The target is cytochrome c5 from Gammaproteobacteria: MKISAYPSIAVVAILLSACSESPEQVALEQGKAIWEGTCAVCHAQGLAGSPPIGNKKMWAKRIEKGLPVLFEHAKNGFSGETGLMPPRGGNEDLTDHQVELAVKYMVSQSQ

The starting design is a 72-residue minibinder: DRIVREARELFQQMARFALELTKNFSPEERRARRRYMLKTIEGNRKFMAKKYGKEEELKREFEEVARKMLGL

Co-folded model of the target and the binder:
Amino acid sequence: MKISAYPSIAVVAILLSACSESPEQVALEQGKAIWEGTCAVCHAQGLAGSPPIGNKKMWAKRIEKGLPVLFEHAKNGFSGETGLMPPRGGNEDLTDHQVELAVKYMVSQSQ
Amino acid sequence: DRIVREARELFQQMARFALELTKNFSPEERRARRRYMLKTIEGNRKFMAKKYGKEEELKREFEEVARKMLGL
Repeated sequence: MKISAYPSIAVVAILLSACSESPEQVALEQGKAIWEGTCAVCHAQGLAGSPPIGNKKMWAKRIEKGLPVLFEHAKNGFSGETGLMPPRGGNEDLTDHQVELAVKYMVSQSQ
Repeated sequence: DRIVREARELFQQMARFALELTKNFSPEERRARRRYMLKTIEGNRKFMAKKYGKEEELKREFEEVARKMLGL
């Protein structure tokens, strides 16, 4: 009865599979929470000329500028022809990293 | 004045978002969430004031939304 070796191997494989959530998935989950708390007031429905999350057409030109530009605009604020984006969506308590996570989440939903 | 009118409309729209979001919240959670929204509206006011001036007019519109719409 040498079945214990196979259960041990199977248990290890199952544990590895259970820990398969990628760092990218974790980051997107965190970005979603930050977005819901601060950014959604404008980006859920497109207030003040903001591109609504999920609107691929409106997001395409912004995504084309690249993440570094989107991060800079979200951190420091941006004024354009269609409207204003206040620094950090108006929440001064967000860190740079939290702002970047929220931007990544919006991009992930809008491409 | 167009800038002040647009700011008032934006602050009111943000407040209405918070009112709808919290209409089924407990009284305590409702107050806390609306206070959080007011901080976000204040950030928008400060940014508009930096860009356009009109500090006193924008402050009055902000205070009016806080009192009359959010109960704060």

The site on the target includes a helical stretch from Glu36 to Gln45, followed by Leu47 and Ala48 in a loop. Phe78, Ser79, Leu84 and Met85 lie in strands, and another loop runs from Pro86 to Leu94. All the structures and effects described here are computed, from predicted complexes assessed at the interface, and none is measured. Each trial mutates the baseline, meaning the best design so far, and is compared with it.

Trial 1 is M14F+Y36S, changing binder Met14 in helix 1 and Tyr36 in helix 2. The starting design has no reliable placement on the target, so neither has assignable contacts. The pair lowers predicted affinity. The variant cannot be placed reliably either, and we cannot tell which mutation is responsible.

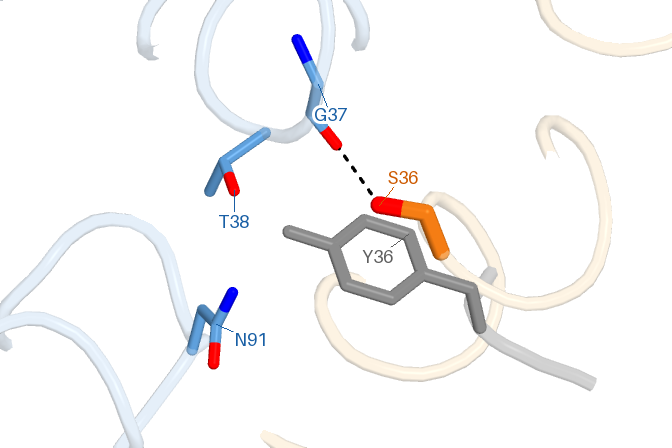
Y36S is shown with the old side chain in gray, the new one in orange, and target Gly37, Thr38 and Asn91 in blue. Each close-up shows one of several predicted models, with close polar atoms joined by dashes; the description keeps to bonds found in a majority of the models.

Trial 2, M14V+R33T, puts short, branched side chains at binder Met14 and at Arg33 in helix 2, both without known partners. This binder is expected to bind less avidly than the baseline. Its position remains uncertain. Both variants lacking Met14 fare worse, but each carries a second mutation, so the methionine's importance is unproven.

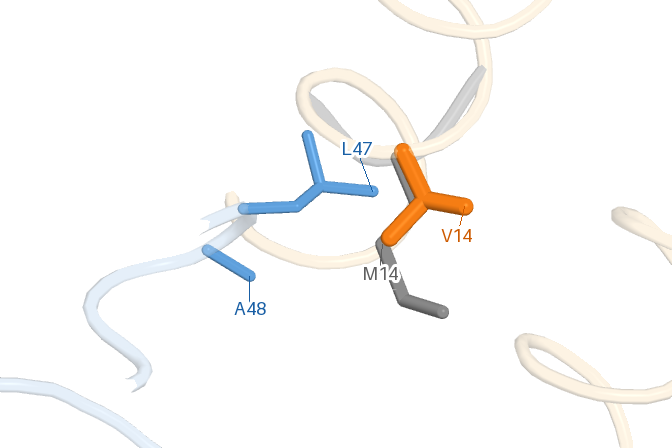
M14V is shown near target Leu47 and Ala48, with the old binder laid onto the new pose.

Trial 3, F17Y, adds a hydroxyl to binder Phe17 in helix 1, whose contacts are undefined in the baseline. Predicted binding stays about where it was, and the mutation is not kept. Tyr17 does rest against target Ala40 and Val41, but a plausible contact evidently need not bring an overall gain.

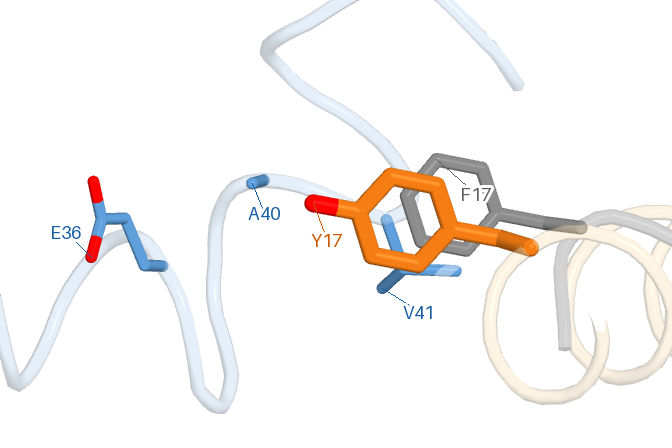
F17Y is shown with target Glu36, Ala40 and Val41.

Trial 4, Q13Y, exchanges the flexible amide of binder Gln13, also in helix 1 and without assigned partners, for an aromatic ring. Modelled recognition of the target is poorer than in the baseline. No dependable binding geometry emerges, so there are no contacts to explain the loss.

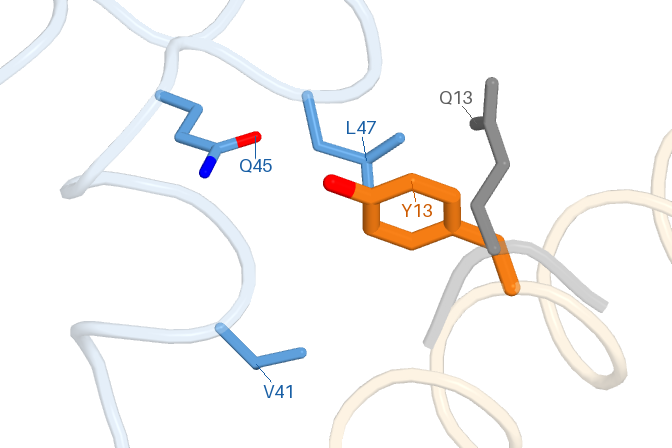
Q13Y appears alongside target Val41, Gln45 and Leu47.

Trial 5, Y52A, trims binder Tyr52 in helix 2, whose partners are likewise unknown, to a methyl group. Predicted binding is about the same, and the baseline stands. The complex is still ill defined, so I would infer only that this ring contributes little in this background.

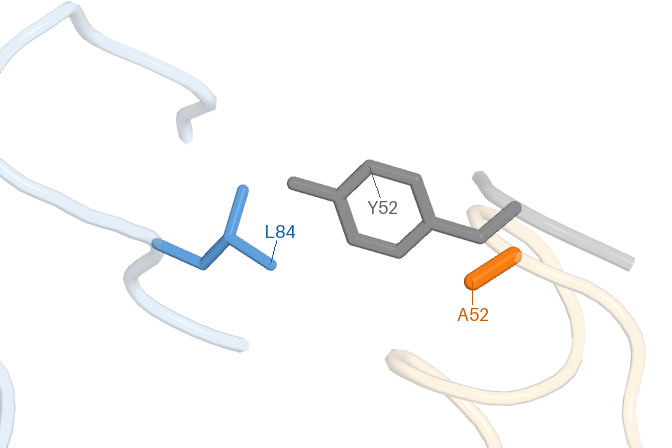
Y52A is shown with target Leu84.

Trial 6, F47H, puts a smaller, more polar ring at binder Phe47 in helix 2, which has no defined contacts in the baseline. The mutation lowers predicted affinity. His47 cannot be located on the target with any certainty, though the result may reflect a preference for a nonpolar side chain here.

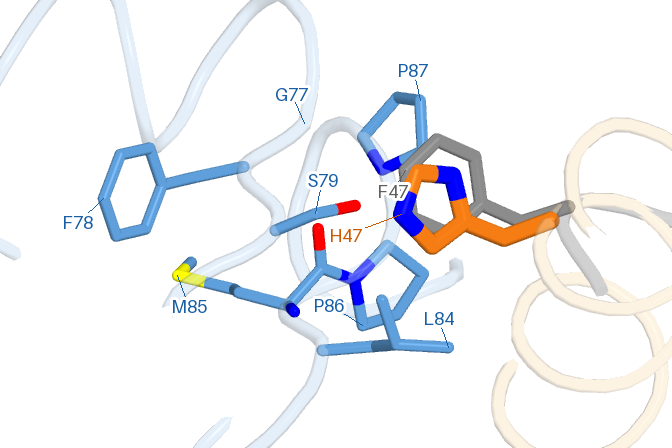
F47H is shown with target Gly77 to Ser79 and Leu84 to Pro87.

Trial 7, F47M, replaces the same unplaced phenylalanine with a flexible, nonpolar chain. This binder is predicted to bind about as avidly as the baseline, so Phe47 stays. Met47 lies along target Leu84, Met85, Pro86 and Pro87. That surface is largely hydrophobic, which could explain why methionine is tolerated where histidine is not.

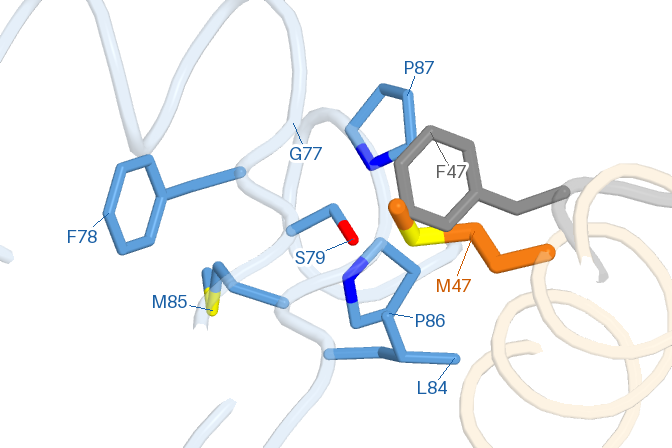
F47M is shown with target residues including Leu84, Met85, Pro86 and Pro87.

Trial 8, N44M, replaces binder Asn44 in helix 2, again without assignable contacts, with a longer, nonpolar residue. Predicted recognition is greatly improved, and this variant becomes the baseline. Met44 sits against target Pro86. A proline ring offers a hydrocarbon face and no hydrogen-bond donor, so methionine probably covers it without the cost of burying an unsatisfied amide.

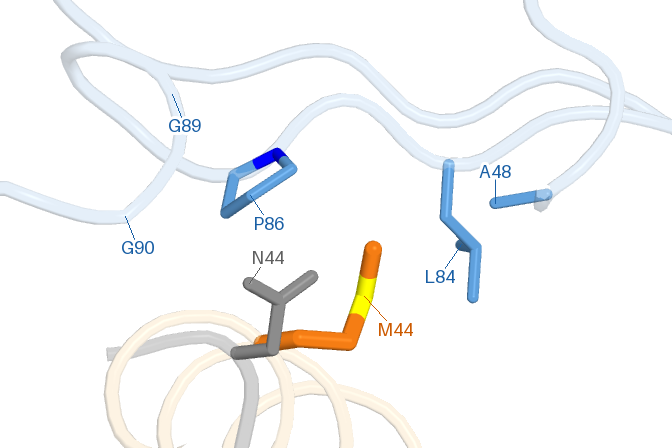
N44M is shown among target Ala48, Leu84, Pro86, Gly89 and Gly90.

Trial 9, M37K, introduces a charge at binder Met37 in helix 2, which touches target Val41. Computed binding is about the same, and methionine is retained. Lys37 keeps the Val41 contact and hydrogen-bonds to the backbone of target Glu36 and Gly37. Elsewhere, binder Phe17 reaches target Gln45, while binder Tyr36 loses its hydrogen bond to target Thr38. Lysine's long aliphatic stem may stand in for methionine, with the other changes roughly cancelling.

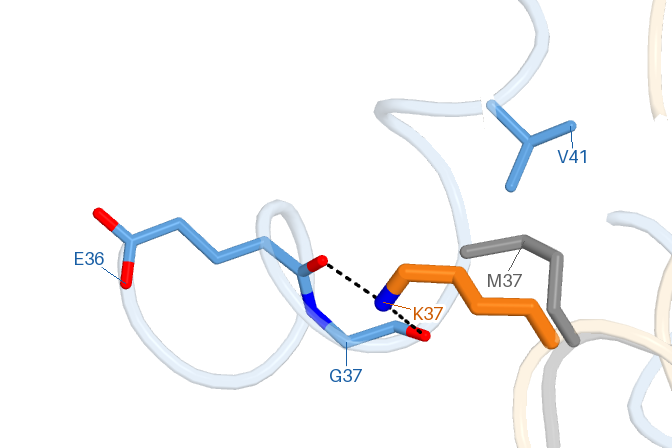
M37K appears with target Glu36, Gly37 and Val41.

Trial 10, L10E, places an acid at binder Leu10 in helix 1, which rests on target Ala48. This lowers predicted affinity, so leucine stays. Glu10 still touches Ala48 and adds a hydrogen bond to its backbone. Binder Met14 gains contact with target Cys42, and the bond from binder Tyr36 to target Thr38 disappears. The new hydrogen bond probably does not repay the cost of stripping water from a carboxylate.

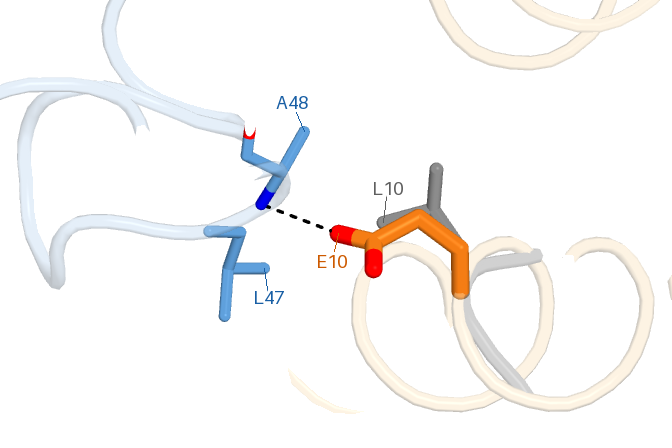
L10E is shown beside target Leu47 and Ala48.

Trial 11, A18I, enlarges binder Ala18 in helix 1, which makes no consistent contact with the target. The variant is expected to bind far more avidly, and A18I joins N44M in the baseline. Ile18 reaches target Val41, apparently filling space that alanine leaves empty. Binder Met14 and Lys39 also pick up target Cys42 and Asn91, respectively. Binder Met37 loses Val41, and Tyr36 again gives up its bond to target Thr38. That bond has now vanished in a neutral, a poorer and a better variant, so it seems not to decide the outcome.

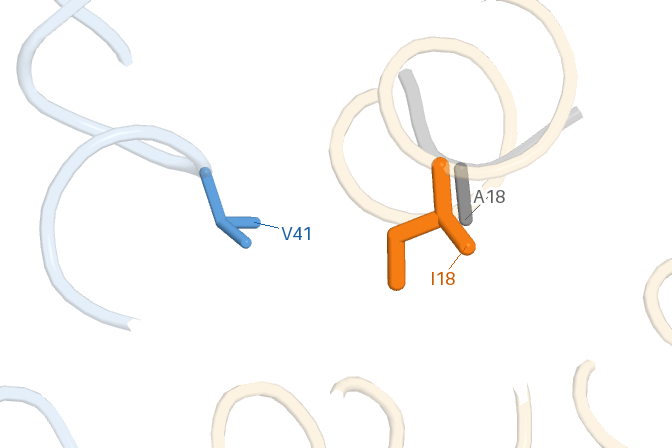
A18I is shown with target Val41.

Trial 12, Q13R, lengthens and charges binder Gln13, which now lies against target Leu47. Predicted binding hardly moves, and the baseline is unchanged. Arg13 touches the same leucine, while binder Lys39 loses contact with target Asn91. Glutamine and arginine can both offer a flexible run of methylenes, which may suit this spot better than the rigid tyrosine tried in the starting background.

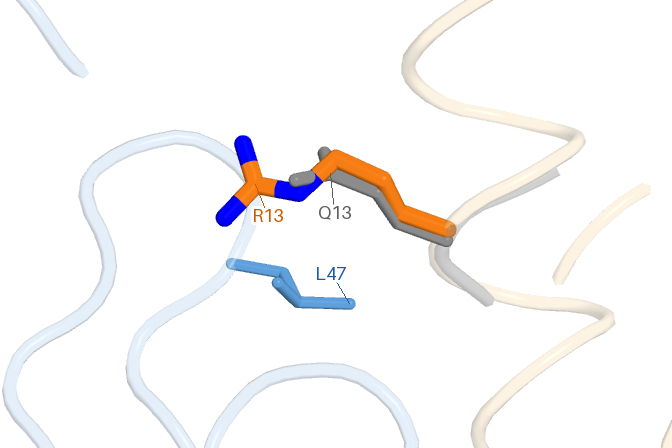
Q13R is shown next to target Leu47.

Trial 13 is F17A+T40P. Binder Phe17 covers target Ala40, Val41 and Ala44, while binder Thr40, in helix 2, touches Val41. Predicted binding is stronger, and both mutations are carried forward. Ala17 only grazes target Val41, Gln45 and Leu47, whereas Pro40 meets both Thr38 and Val41. Binder Leu21 now reaches target Ala40, and binder Met37 regains Val41. Removing the ring may let the helices settle differently, and proline may supply a compact nonpolar surface despite its usual cost in a helix. Neither mutation is tested alone, so the credit belongs to the pair.

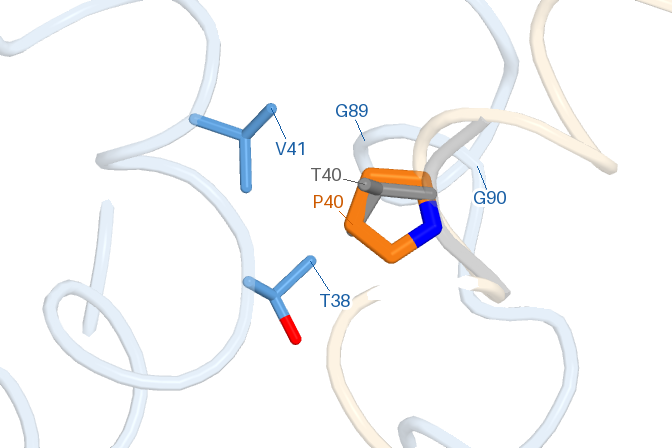
T40P is shown with target Thr38, Val41, Gly89 and Gly90.

Trial 14, M44F, puts an aromatic ring at binder Met44, which contacts target Leu84 and Pro86. Modelled recognition is poorer than in the baseline, which keeps methionine. Phe44 retains both partners and adds target Ala48, so lost contacts are not the explanation. With methionine ahead of both asparagine and phenylalanine, I suspect this position needs a side chain that is flexible as well as nonpolar.

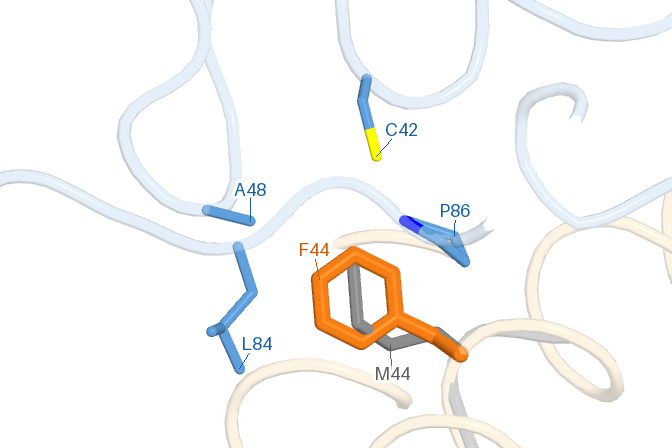
M44F appears among target Cys42, Ala48, Leu84 and Pro86.

Trial 15, L21D+P40D, places acids at binder Leu21 in helix 1, which touches target Ala40, and at binder Pro40, which touches target Thr38 and Val41. Predicted binding is far weaker, and the pair is dropped. Asp21 merely brushes target Glu36, while Asp40 keeps proline's partners. Binder Arg33 gains a hydrogen bond to the Glu36 backbone, but binder Met37 and Lys39 lose target Val41 and Asn91, respectively. Burying charge against valine and bringing an acid near Glu36 are both plausible penalties, though this trial cannot separate them.

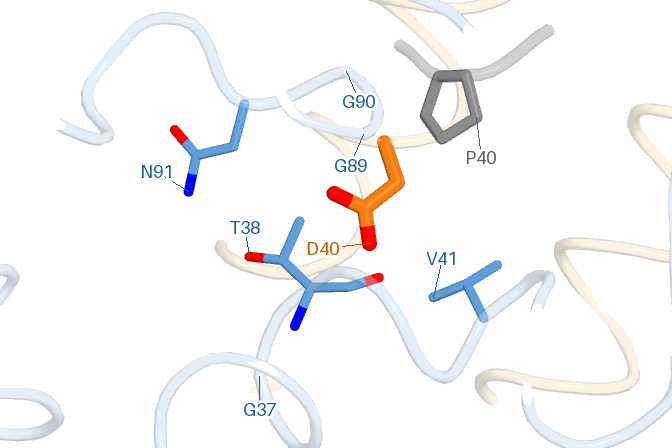
P40D is shown with target Gly37, Thr38, Val41 and Gly89 to Asn91.

Trial 16, M37N, substitutes a short amide for binder Met37, which lies against target Val41. The mutation lowers predicted affinity and is not kept. Asn37 still touches Val41 and hydrogen-bonds to the backbone of target Gly37, and binder Leu21 also reaches Val41. The contacts alone do not account for the loss. Since lysine is tolerated in an earlier baseline, a long aliphatic segment may matter more here than whether the tip is polar.

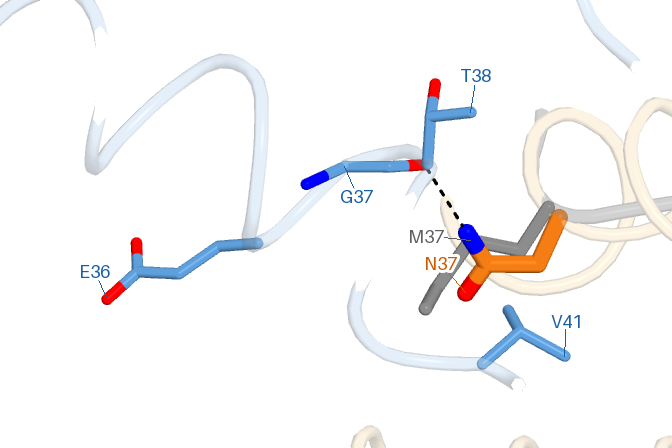
M37N is shown beside target Glu36, Gly37, Thr38 and Val41.

Trial 17, F47W, enlarges binder Phe47, which now spans target Gly77, Phe78 and Leu84 through Pro87. This binder is expected to bind about as avidly as the baseline, so phenylalanine remains. Trp47 keeps target Gly77, Met85, Pro86 and Pro87 but loses Phe78 and Leu84. Taken with the methionine and histidine variants, this suggests that the patch accepts several large hydrophobic shapes without rewarding extra bulk.

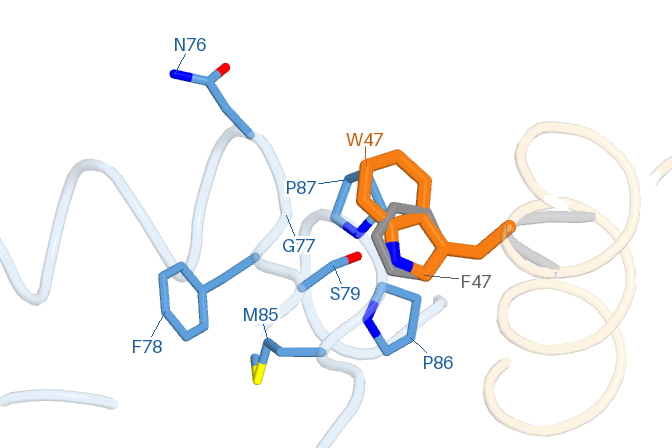
F47W is shown with target Asn76 to Ser79 and Met85 to Pro87.

The best design overall carries F17A+A18I+T40P+N44M. It has a confidently modelled interface and is predicted to bind far better than the starting design. Its sequence is: DRIVREARELFQQMARAILELTKNFSPEERRARRRYMLKPIEGMRKFMAKKYGKEEELKREFEEVARKMLGL

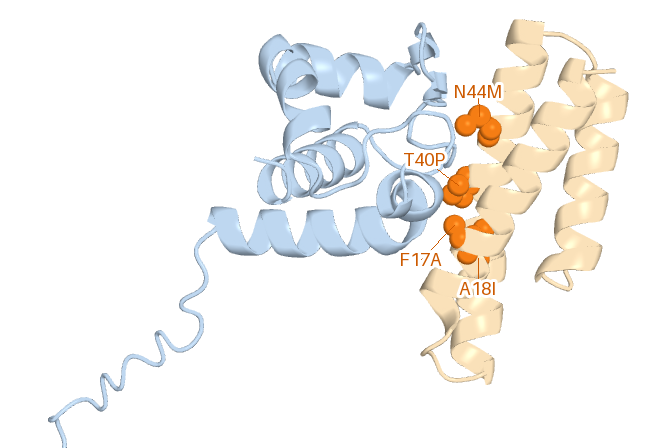
The whole final complex is shown with the target in pale blue, the binder in pale orange, and the side chains that differ from the start as orange spheres.

For this target, the predictions favor well-fitted nonpolar cover over two patches. One centres on target Val41, surrounded by binder Met14, Ile18, Met37 and Pro40. Flanking it, binder Leu21 meets target Ala40, and binder Leu10 and Gln13 meet target Ala48 and Leu47. Here the clearest preference is for a hydrophobic side chain at binder position 18 large enough to reach the valine. Positions 13 and 37 appear to suit long, flexible chains, and Ala17 and Pro40 are supported only together.

The other patch runs from target Leu84 to Pro87. It favors methionine at binder position 44 and a large hydrophobic residue at 47, with binder Met48 also covering Leu84. Around the rim, binder Tyr36 and Lys51 hydrogen-bond to target Asn91 and Ser79, and binder Lys39 and Lys46 form salt bridges with target Asp93 and Glu92, although no trial isolates their value.

On the binder, the predictions argue against glutamate at 10, paired aspartates at 21 and 40, asparagine at 37 or 44, histidine at 47, and the aromatic rings tried at 13 and 44. Added hydrogen bonds to the target backbone never accompany a predicted improvement in this series, whereas both of the largest gains come from placing a nonpolar side chain against a nonpolar target residue.